Target: guanylate kinase from Enterococcus, with the sequence MNHCYLFIGPSGSGKTTLAEKAFNPEQKIISYTTRAPRENEEHGRDYYFVSKKEFKQMVNHDQFAEYDVYDDHFYGIAKSTLSEALAIGDCYDPITTTGFINLYRVFGEQMVPIWINISRETMITRLEKRASAGDLERRLAIFQEDQESLERLKKFPNLIEIDGETSLDSMLSQLRQALK

Starting minibinder: VFEAIFRRFRRRVPEENFKALRRRLPKEELEAFRQGFAEAGGDEEKREEAERALYSFMVTAYLDFQEELD

Modelled complex:
């Protein structure tokens, strides 16, 4: 049985870096977005770029397993995208706790939550080094919401917890051992 | 309950757009969501369904709001 590995954790946890180290780029789930593509982005590779009208039509026809709004743009994961990816092999995506729960409701135990645990102190230190200070207060509020979400994840029997305070190599070792 | 869900949504959109959306939300539909929470009582599964329904309603209402502006 093929699985989708969903990497969850606060900003600064290293979830994206770990995911990219553990999986090949072609294994990443491609989401839909209403955001305009950036200079180096390509439809069908980075995102499926759609209009708000097209996005709304997909919502009305129940085509998304998960959708949400981030930074005033809409994002969604189509049911068909996940079905087709799982037919080919294992896949992955960095996601929120709520996003994972929505996907699990549709696809069940094929959705494997991977929580990257860091302390509030570590998150603050890492965000300050990245010079994204204009949004620090907002990111700390999101961090609080993410910590509350870990308790929601603990009820899922397939949860994998990774100690994000350790090196990337250690995190990879923890993940590979949990996956066997 | 409603305030936590509104707070989550509020952080993801411009403040002025959230205020405009909040004024447009029909009171009768919000009351239906309040009734759904009351009917769930202590049932964790029904409460989670009510929370998802409200949040999805917020996202969909915002999508409609933005499409009308275009």
């Amino acid at each position: 049985m093929n699985h989708c590995y969903l990497f969850i954790g606060p900003s600064g946890s290293g979830k994206t870096t770990l995911a990219e180290k553990a999986f090949n780029p072609e294994q990443k789930i491609i989401s839909y977005t209403t955001r305009a593509p950036r200079e180096n982005e390509e439809h069908g590779r980075d995102y499926y770029f759609v209009s708000k009208k097209e996005f709304k039509q997909m919502v009305n026809h129940d085509q998304f397993a998960e959708y949400d709004v981030y930074d005033d743009h809409f994002y969604g994961i189509a049911k068909s995208t996940l079905s087709e990816a799982l037919a080919i092999g294992d896949c992955y995506d960095p996601i929120t706790t709520t996003g994972f729960i929505n996907l699990y409701r549709v696809f069940g135990e094929q959705m494997v939550p991977i929580w990257i645990n860091i302390s509030r102190e570590t998150m603050i230190t890492r965000l300050e080094k990245r010079a994204s200070a204009g949004d620090l207060e907002r990111r700390l509020a999101i961090f609080q919401e993410d910590q509350e979400s870990l308790e929601r994840l603990k009820k899922f029997p397939n949860l994998i917890e990774i100690d994000g305070e350790t090196s990337l190599d250690s995190m990879l070792s923890q993940l590979r051992q949990a996956l066997k | 309950v409603f305030e936590a869900i509104f707070r989550r949504f509020r952080r993801r959109v411009p403040e002025e757009n959230f205020k405009a959306l909040r004024r447009r939300l029909p009171k009768e539909e919000l009351e239906a969501f309040r009734q759904g929470f009351a009917e769930a009582g202590g049932d964790e599964e029904k409460r989670e369904e009510a929370e998802r329904a409200l949040y999805s309603f917020m996202v969909t209402a915002y999508l409609d709001f933005q499409e009308e502006l275009d």

Nothing here is measured in an assay; all structures and effects on binding are a model's predictions.

## Round 1

Problem: Binder Arg7 (helix 1) has no lasting target contact, and Asn17 (helix 2) grazes target Asp72. Is the R7N/N17K variant predicted to bind worse than the starting design?

Solution: No, it is about equivalent, and the start remains the running best. Lys17 forms a salt bridge with Asp72, perhaps too exposed to add much.

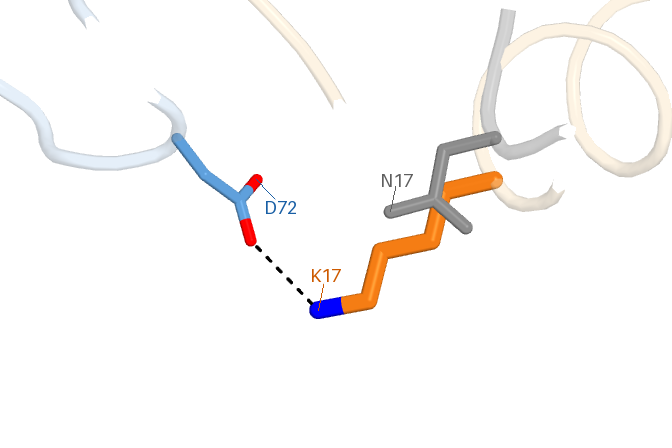
N17K beside target Asp72, with the old side chain gray, the new one orange and target residues blue. Only one of the repeated predictions is pictured each time, with dashes for its possible hydrogen bonds; the text goes by what most predictions agree on, which may be fewer bonds.

## Round 2

Problem: Binder Arg12 (helix 1) pairs with target Asp68, contacts Val69 and Tyr70, and makes backbone hydrogen bonds with Asp71 and Asp72. Binder Arg47 (helix 4) has no regular partner. What happens to affinity with R12G and R47V?

Solution: Predicted affinity rises, making this the running best. Gly12 keeps only the backbone bonds, and Val47 stays unengaged. The backbone may be what counts at position 12, though neither mutation can be credited alone.

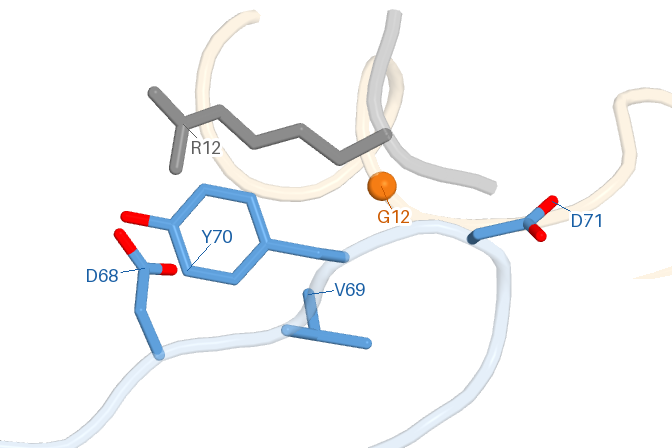
R12G beside target Asp68, Val69, Tyr70 and Asp71.

## Round 3

Problem: Binder Leu63 (helix 4) rests against target Lys52, Lys56 and Phe74, while the binder's terminal Asp70 pairs with Lys52. What's the verdict on L63E with D70M?

Solution: Unfavourable, with far weaker predicted binding. The variant cannot be reliably placed on the target. A charge against Phe74 is plausibly costly, as is losing the terminal salt bridge.

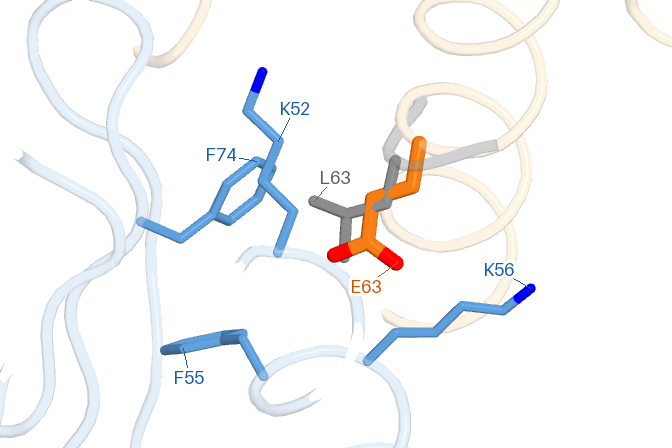
L63E overlaid on the earlier pose, beside target Lys52, Phe55, Lys56 and Phe74.

## Round 4

Problem: Binder Gly12 bonds to the target's Asp71–Asp72 loop, and binder Val59 (helix 4) touches target Tyr67 and Phe74. Is G12W/V59L affinity-enhancing, affinity-reducing or neutral?

Solution: Neutral in the model, so neither is kept. Trp12 reaches target Val69, Tyr70 and Ile142 but loses the Asp71 bond; Leu59 adds target Asp68 and Val69. Extra bulk apparently fits without helping.

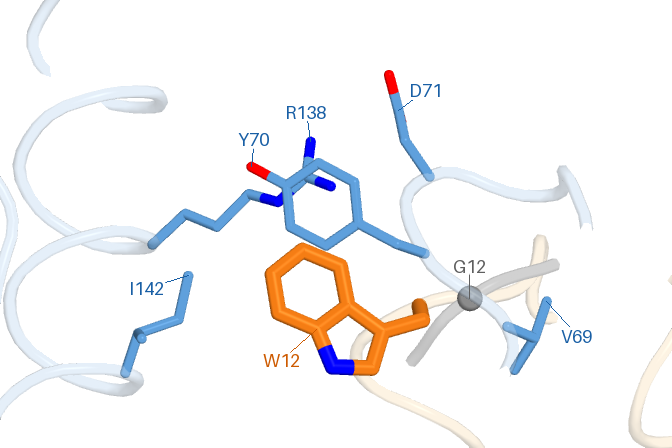
G12W beside target Val69, Tyr70, Asp71 and Ile142.

## Round 5

Problem: On binder helix 4, Glu48 pairs with target Arg105, and Arg52 sits near that same positive charge. If E48R and R52L were the only differences from the running best, would binding remain the same?

Solution: Yes, predicted binding is similar, and the running best stands. Arg48 lies against Arg105, and Leu52 brushes target Tyr67. One repulsion may simply replace another.

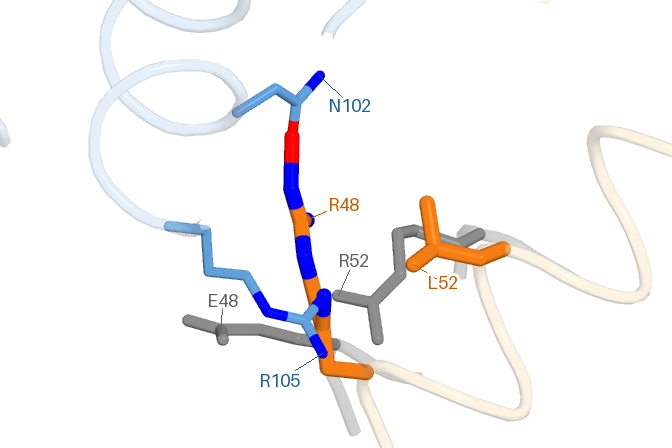
E48R and R52L beside target Asn102 and Arg105.

## Round 6

Problem: Binder Arg52 neighbours target Arg105, and binder Ser56 (helix 4) skims target Val59 and Tyr67. Does R52P/S56A bind worse than the running best?

Solution: No, it is computed to be about equal and is set aside. Pro52 grazes Tyr67, and Ala56 bonds to it through the backbone. Binder Glu51 replaces Glu48 as Arg105's partner, suggesting an adaptable edge.

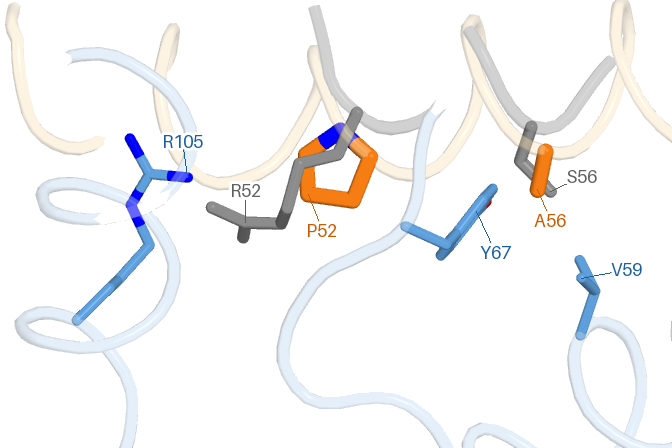
R52P and S56A beside target Val59, Tyr67 and Arg105.

## Round 7

Problem: On helix 4, binder Tyr62 hydrogen-bonds to target Asp72 and leans on Phe74, while binder Asp64 pairs with target Lys56. What happens to affinity with Y62F and D64A?

Solution: Predicted affinity falls sharply. Phe62 still meets Phe74 but has no hydroxyl for Asp72, and Ala64 hardly reaches Lys56. Either lost polar interaction could be responsible.

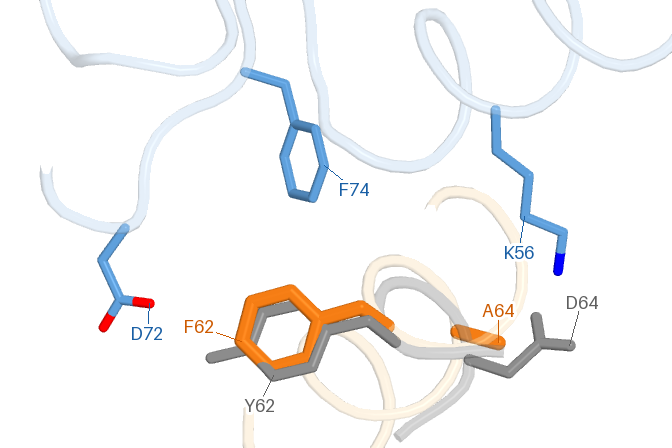
Y62F and D64A beside target Lys56, Asp72 and Phe74.

## Round 8

Problem: Binder Gly12 bonds to target Asp71 and Asp72, and binder Tyr62 engages Asp72 and Phe74. What's the verdict on G12I with Y62H?

Solution: Unfavourable, with weaker modelled binding. His62 keeps both partners, while Ile12 touches target Val69 but loses the Asp72 bond. Binder Arg8 and Gln66 also lose polar contacts, so the fit may have shifted.

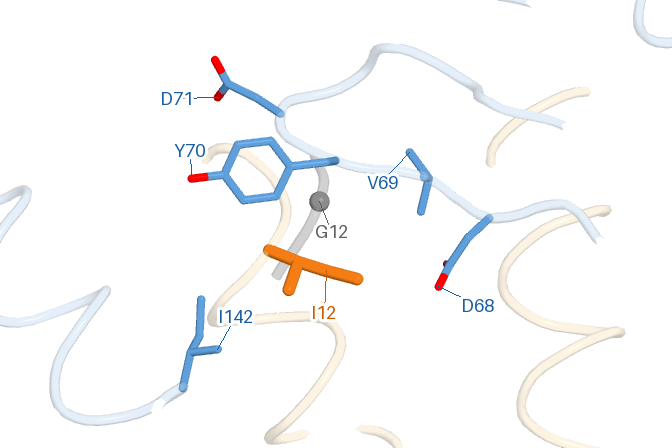
G12I beside target Asp68, Val69, Tyr70 and Asp71.

## Round 9

Problem: Binder Tyr55 (helix 4) touches and hydrogen-bonds to target Asp68, and binder Val59 meets target Tyr67 and Phe74. Does Y55F/V59A enhance affinity, reduce it or leave it unchanged?

Solution: It enhances predicted affinity and becomes the running best. Phe55 lies against Tyr67 and Asp68, and Ala59 keeps both neighbours. Binder Ser56 gains a bond to Tyr67, while binder Tyr62 and Gln66 engage target Asp72 more fully. Together, the smaller side chains may let helix 4 settle closer.

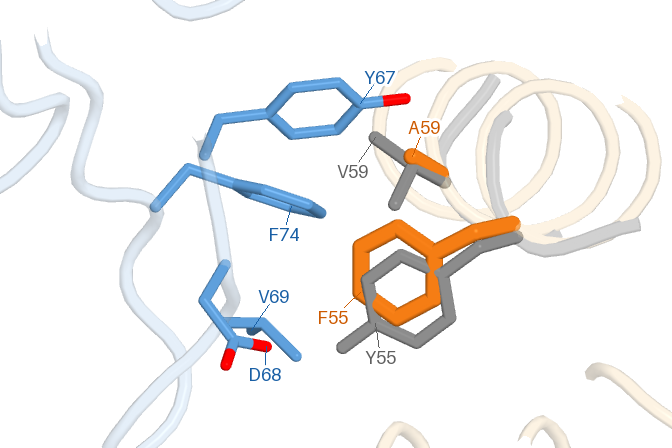
Y55F and V59A beside target Tyr67, Asp68, Val69 and Phe74.

## Round 10

Problem: Binder Gly12 holds the target's Asp71–Asp72 backbone, and binder Tyr62 contacts Asp72 and Phe74. With only G12V and Y62H added, would binding remain the same?

Solution: No, it is predicted to decrease greatly. Val12 keeps the backbone bonds and touches target Val69; His62 bonds to Asp72 but no longer packs against it. Binder Arg8 and Phe9 lose contacts. As in round 8, either a branched residue at 12 or the shorter histidine could be the cause.

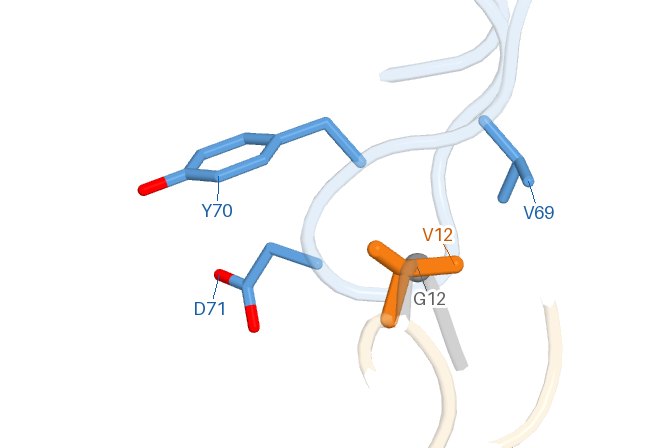
G12V beside target Val69, Tyr70 and Asp71.

## Round 11

Problem: Binder Glu48 pairs with target Arg105, and binder Phe55 covers target Tyr67 and Asp68. Does E48H/F55H bind worse than the running best?

Solution: No, the prediction is about the same, and neither is adopted. His48 hydrogen-bonds to Arg105, while His55 touches Tyr67 and bonds to Asp68. A polar ring seems acceptable at 55.

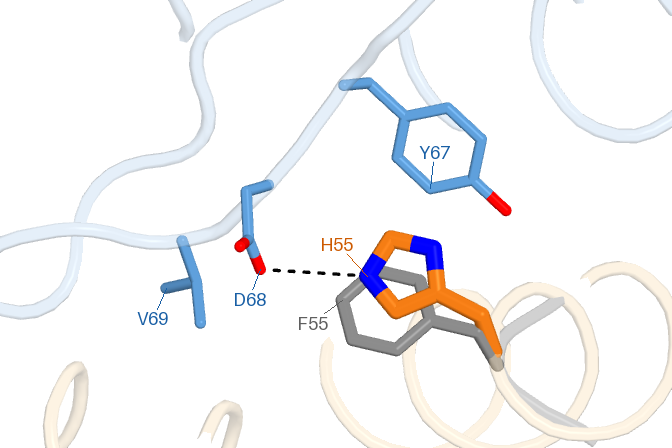
F55H beside target Tyr67, Asp68 and Val69.

## Round 12

Problem: Binder Arg8 (helix 1) forms salt bridges with target Glu66 and Asp68 and bonds to the Tyr67 backbone between them. Binder Glu67 (helix 4) touches target Lys52. How does affinity respond to R8I and E67R?

Solution: Computed affinity falls. Ile8 only brushes Asp68, and Arg67 lies against target Lys52 and Lys53. Removing a positive charge from the acidic strand probably hurts, and adding one beside lysines may too.

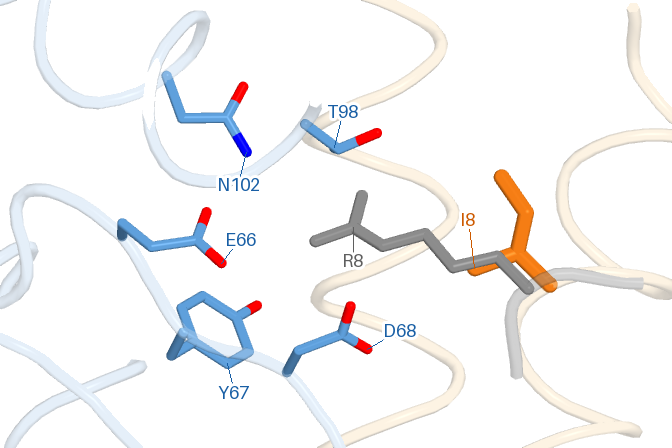
R8I beside target Glu66, Tyr67 and Asp68.

## Round 13

Problem: The binder's terminal Val1 has no stable contact, while its Gln66 (helix 4) touches target Lys52 and hydrogen-bonds to Asp72. What's the verdict on V1M with Q66L?

Solution: Neutral: predicted binding barely changes, and the running best stays. Met1 remains free, and Leu66 keeps only Lys52, suggesting that the glutamine's hydrogen bonds are dispensable.

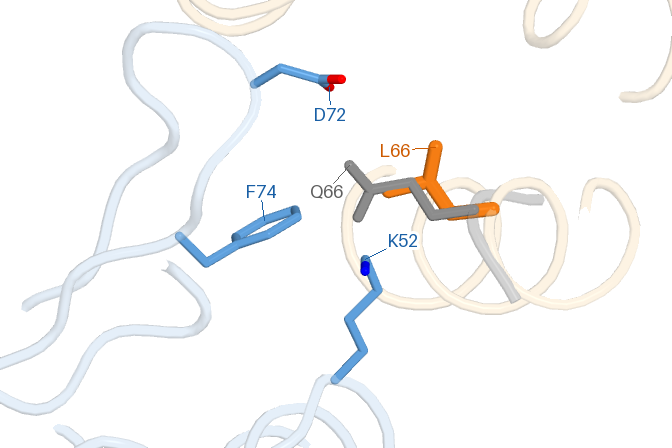
Q66L beside target Lys52, Asp72 and Phe74.

## Round 14

Problem: Binder Pro14, in a loop, touches target Asp72, and binder Leu63 nestles among target Lys52, Lys56 and Phe74. Is P14K/L63Y affinity-enhancing, affinity-reducing or neutral?

Solution: Strongly affinity-reducing in the model. Lys14 adds a backbone bond to Asp72, and Tyr63 trades Lys52 for target Phe55. Binder Thr60, Tyr62 and Asp64 lose packing, so the larger ring may wedge helix 4 away; losing proline's rigidity could also matter.

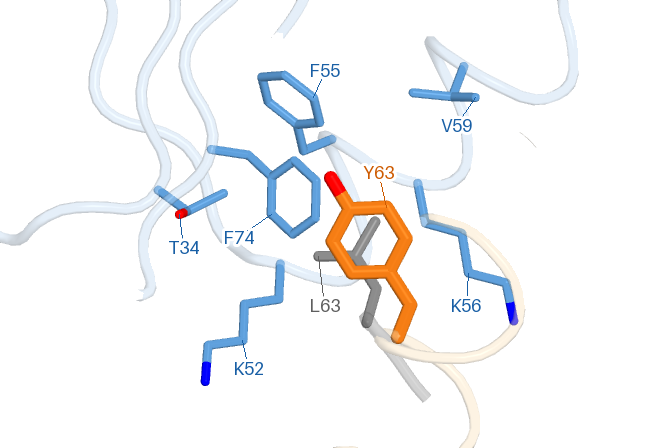
L63Y beside target Lys52, Phe55, Lys56 and Phe74.

## Round 15

Problem: Binder Arg23 (helix 2) has no persistent contact, and binder Glu48 pairs with target Arg105. If only R23E and E48Y were introduced, would binding remain the same?

Solution: Yes, it is expected to stay about level, and neither is carried forward. Glu23 is unengaged, and Tyr48 rests on Arg105, so that salt bridge appears optional.

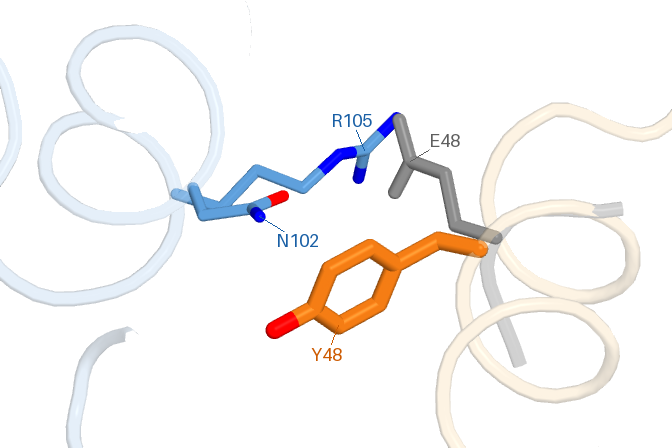
E48Y beside target Asn102 and Arg105.

## Round 16

Problem: Binder Val13, in the loop after helix 1, touches target Val69, and binder Thr60 (helix 4) meets target Lys56 and Val59. Does V13I/T60V bind worse than the running best?

Solution: No, it is modelled as roughly equivalent and is not kept. Ile13 retains Val69, and Val60 retains only Lys56. These similar shapes probably disturb little.

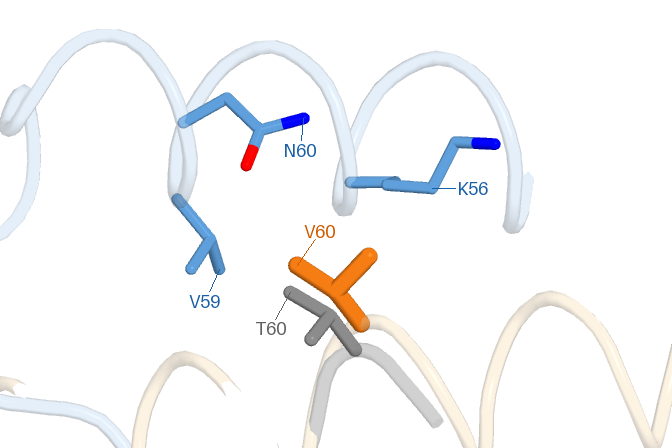
T60V beside target Lys56, Val59 and Asn60.

## Round 17

Problem: Binder Arg8 grips the target's Glu66–Asp68 strand, and binder Gln66 contacts target Lys52 and Asp72. What happens to affinity with R8Y and Q66D?

Solution: Predicted affinity falls steeply. Tyr8 touches and hydrogen-bonds to Asp68 but cannot form salt bridges. Asp66 pairs with Lys52 yet sits near the negative Asp72. Lost attraction and new repulsion may both contribute.

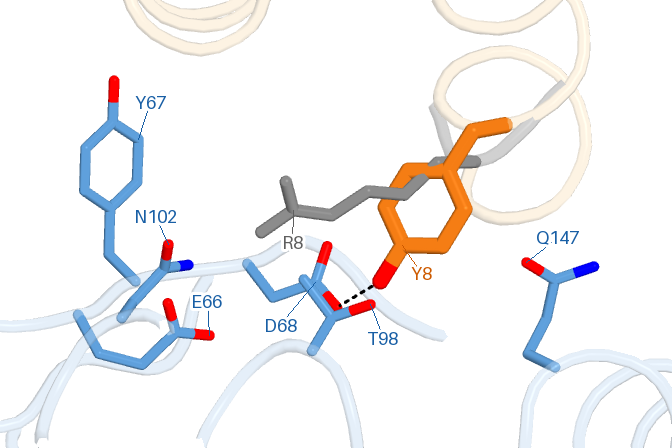
R8Y beside target Glu66, Tyr67 and Asp68.

## What the predictions favour

The overall best design comes from round 9. It carries R12G, R47V, Y55F and V59A, and is predicted to bind far better than the start.

Final sequence: VFEAIFRRFRRGVPEENFKALRRRLPKEELEAFRQGFAEAGGDEEKVEEAERALFSFMATAYLDFQEELD

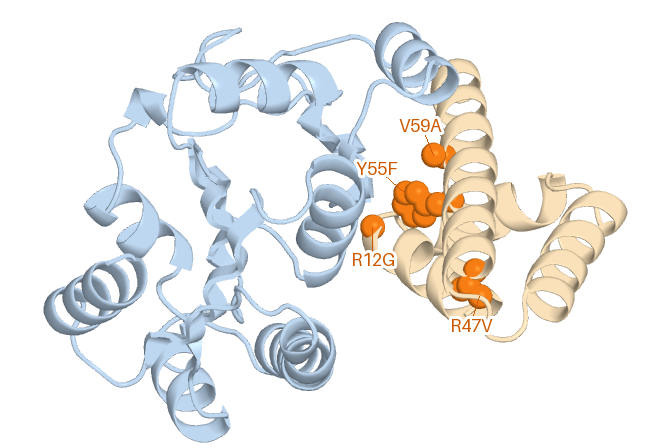
The final complex, with the target pale blue, the binder pale orange and side chains that differ from the start as orange spheres.

The modelled interface centres on the target's Glu66–Phe74 stretch and the helix bearing Lys52 and Lys56. Because the mutations come in pairs, preferences at single positions are inferences.

On the binder, the predictions favour arginine at 8 for the acidic strand, and glycine at 12 for backbone bonds to the loop, though tryptophan is tolerated. Along helix 4 they favour phenylalanine or histidine at 55 with a small residue at 59, tyrosine at 62 for target Asp72 and Phe74, leucine at 63 for nonpolar packing, and aspartate at 64 for target Lys56. Binder positions 48 and 52 accept varied chemistry.

The predictions argue against removing the charge at 8, placing valine or isoleucine at 12, replacing Pro14, Tyr62 or Asp64, and putting a charge or large ring at 63. An acid at 66 and an arginine at 67 are also suspect, since each faces like charges on the target.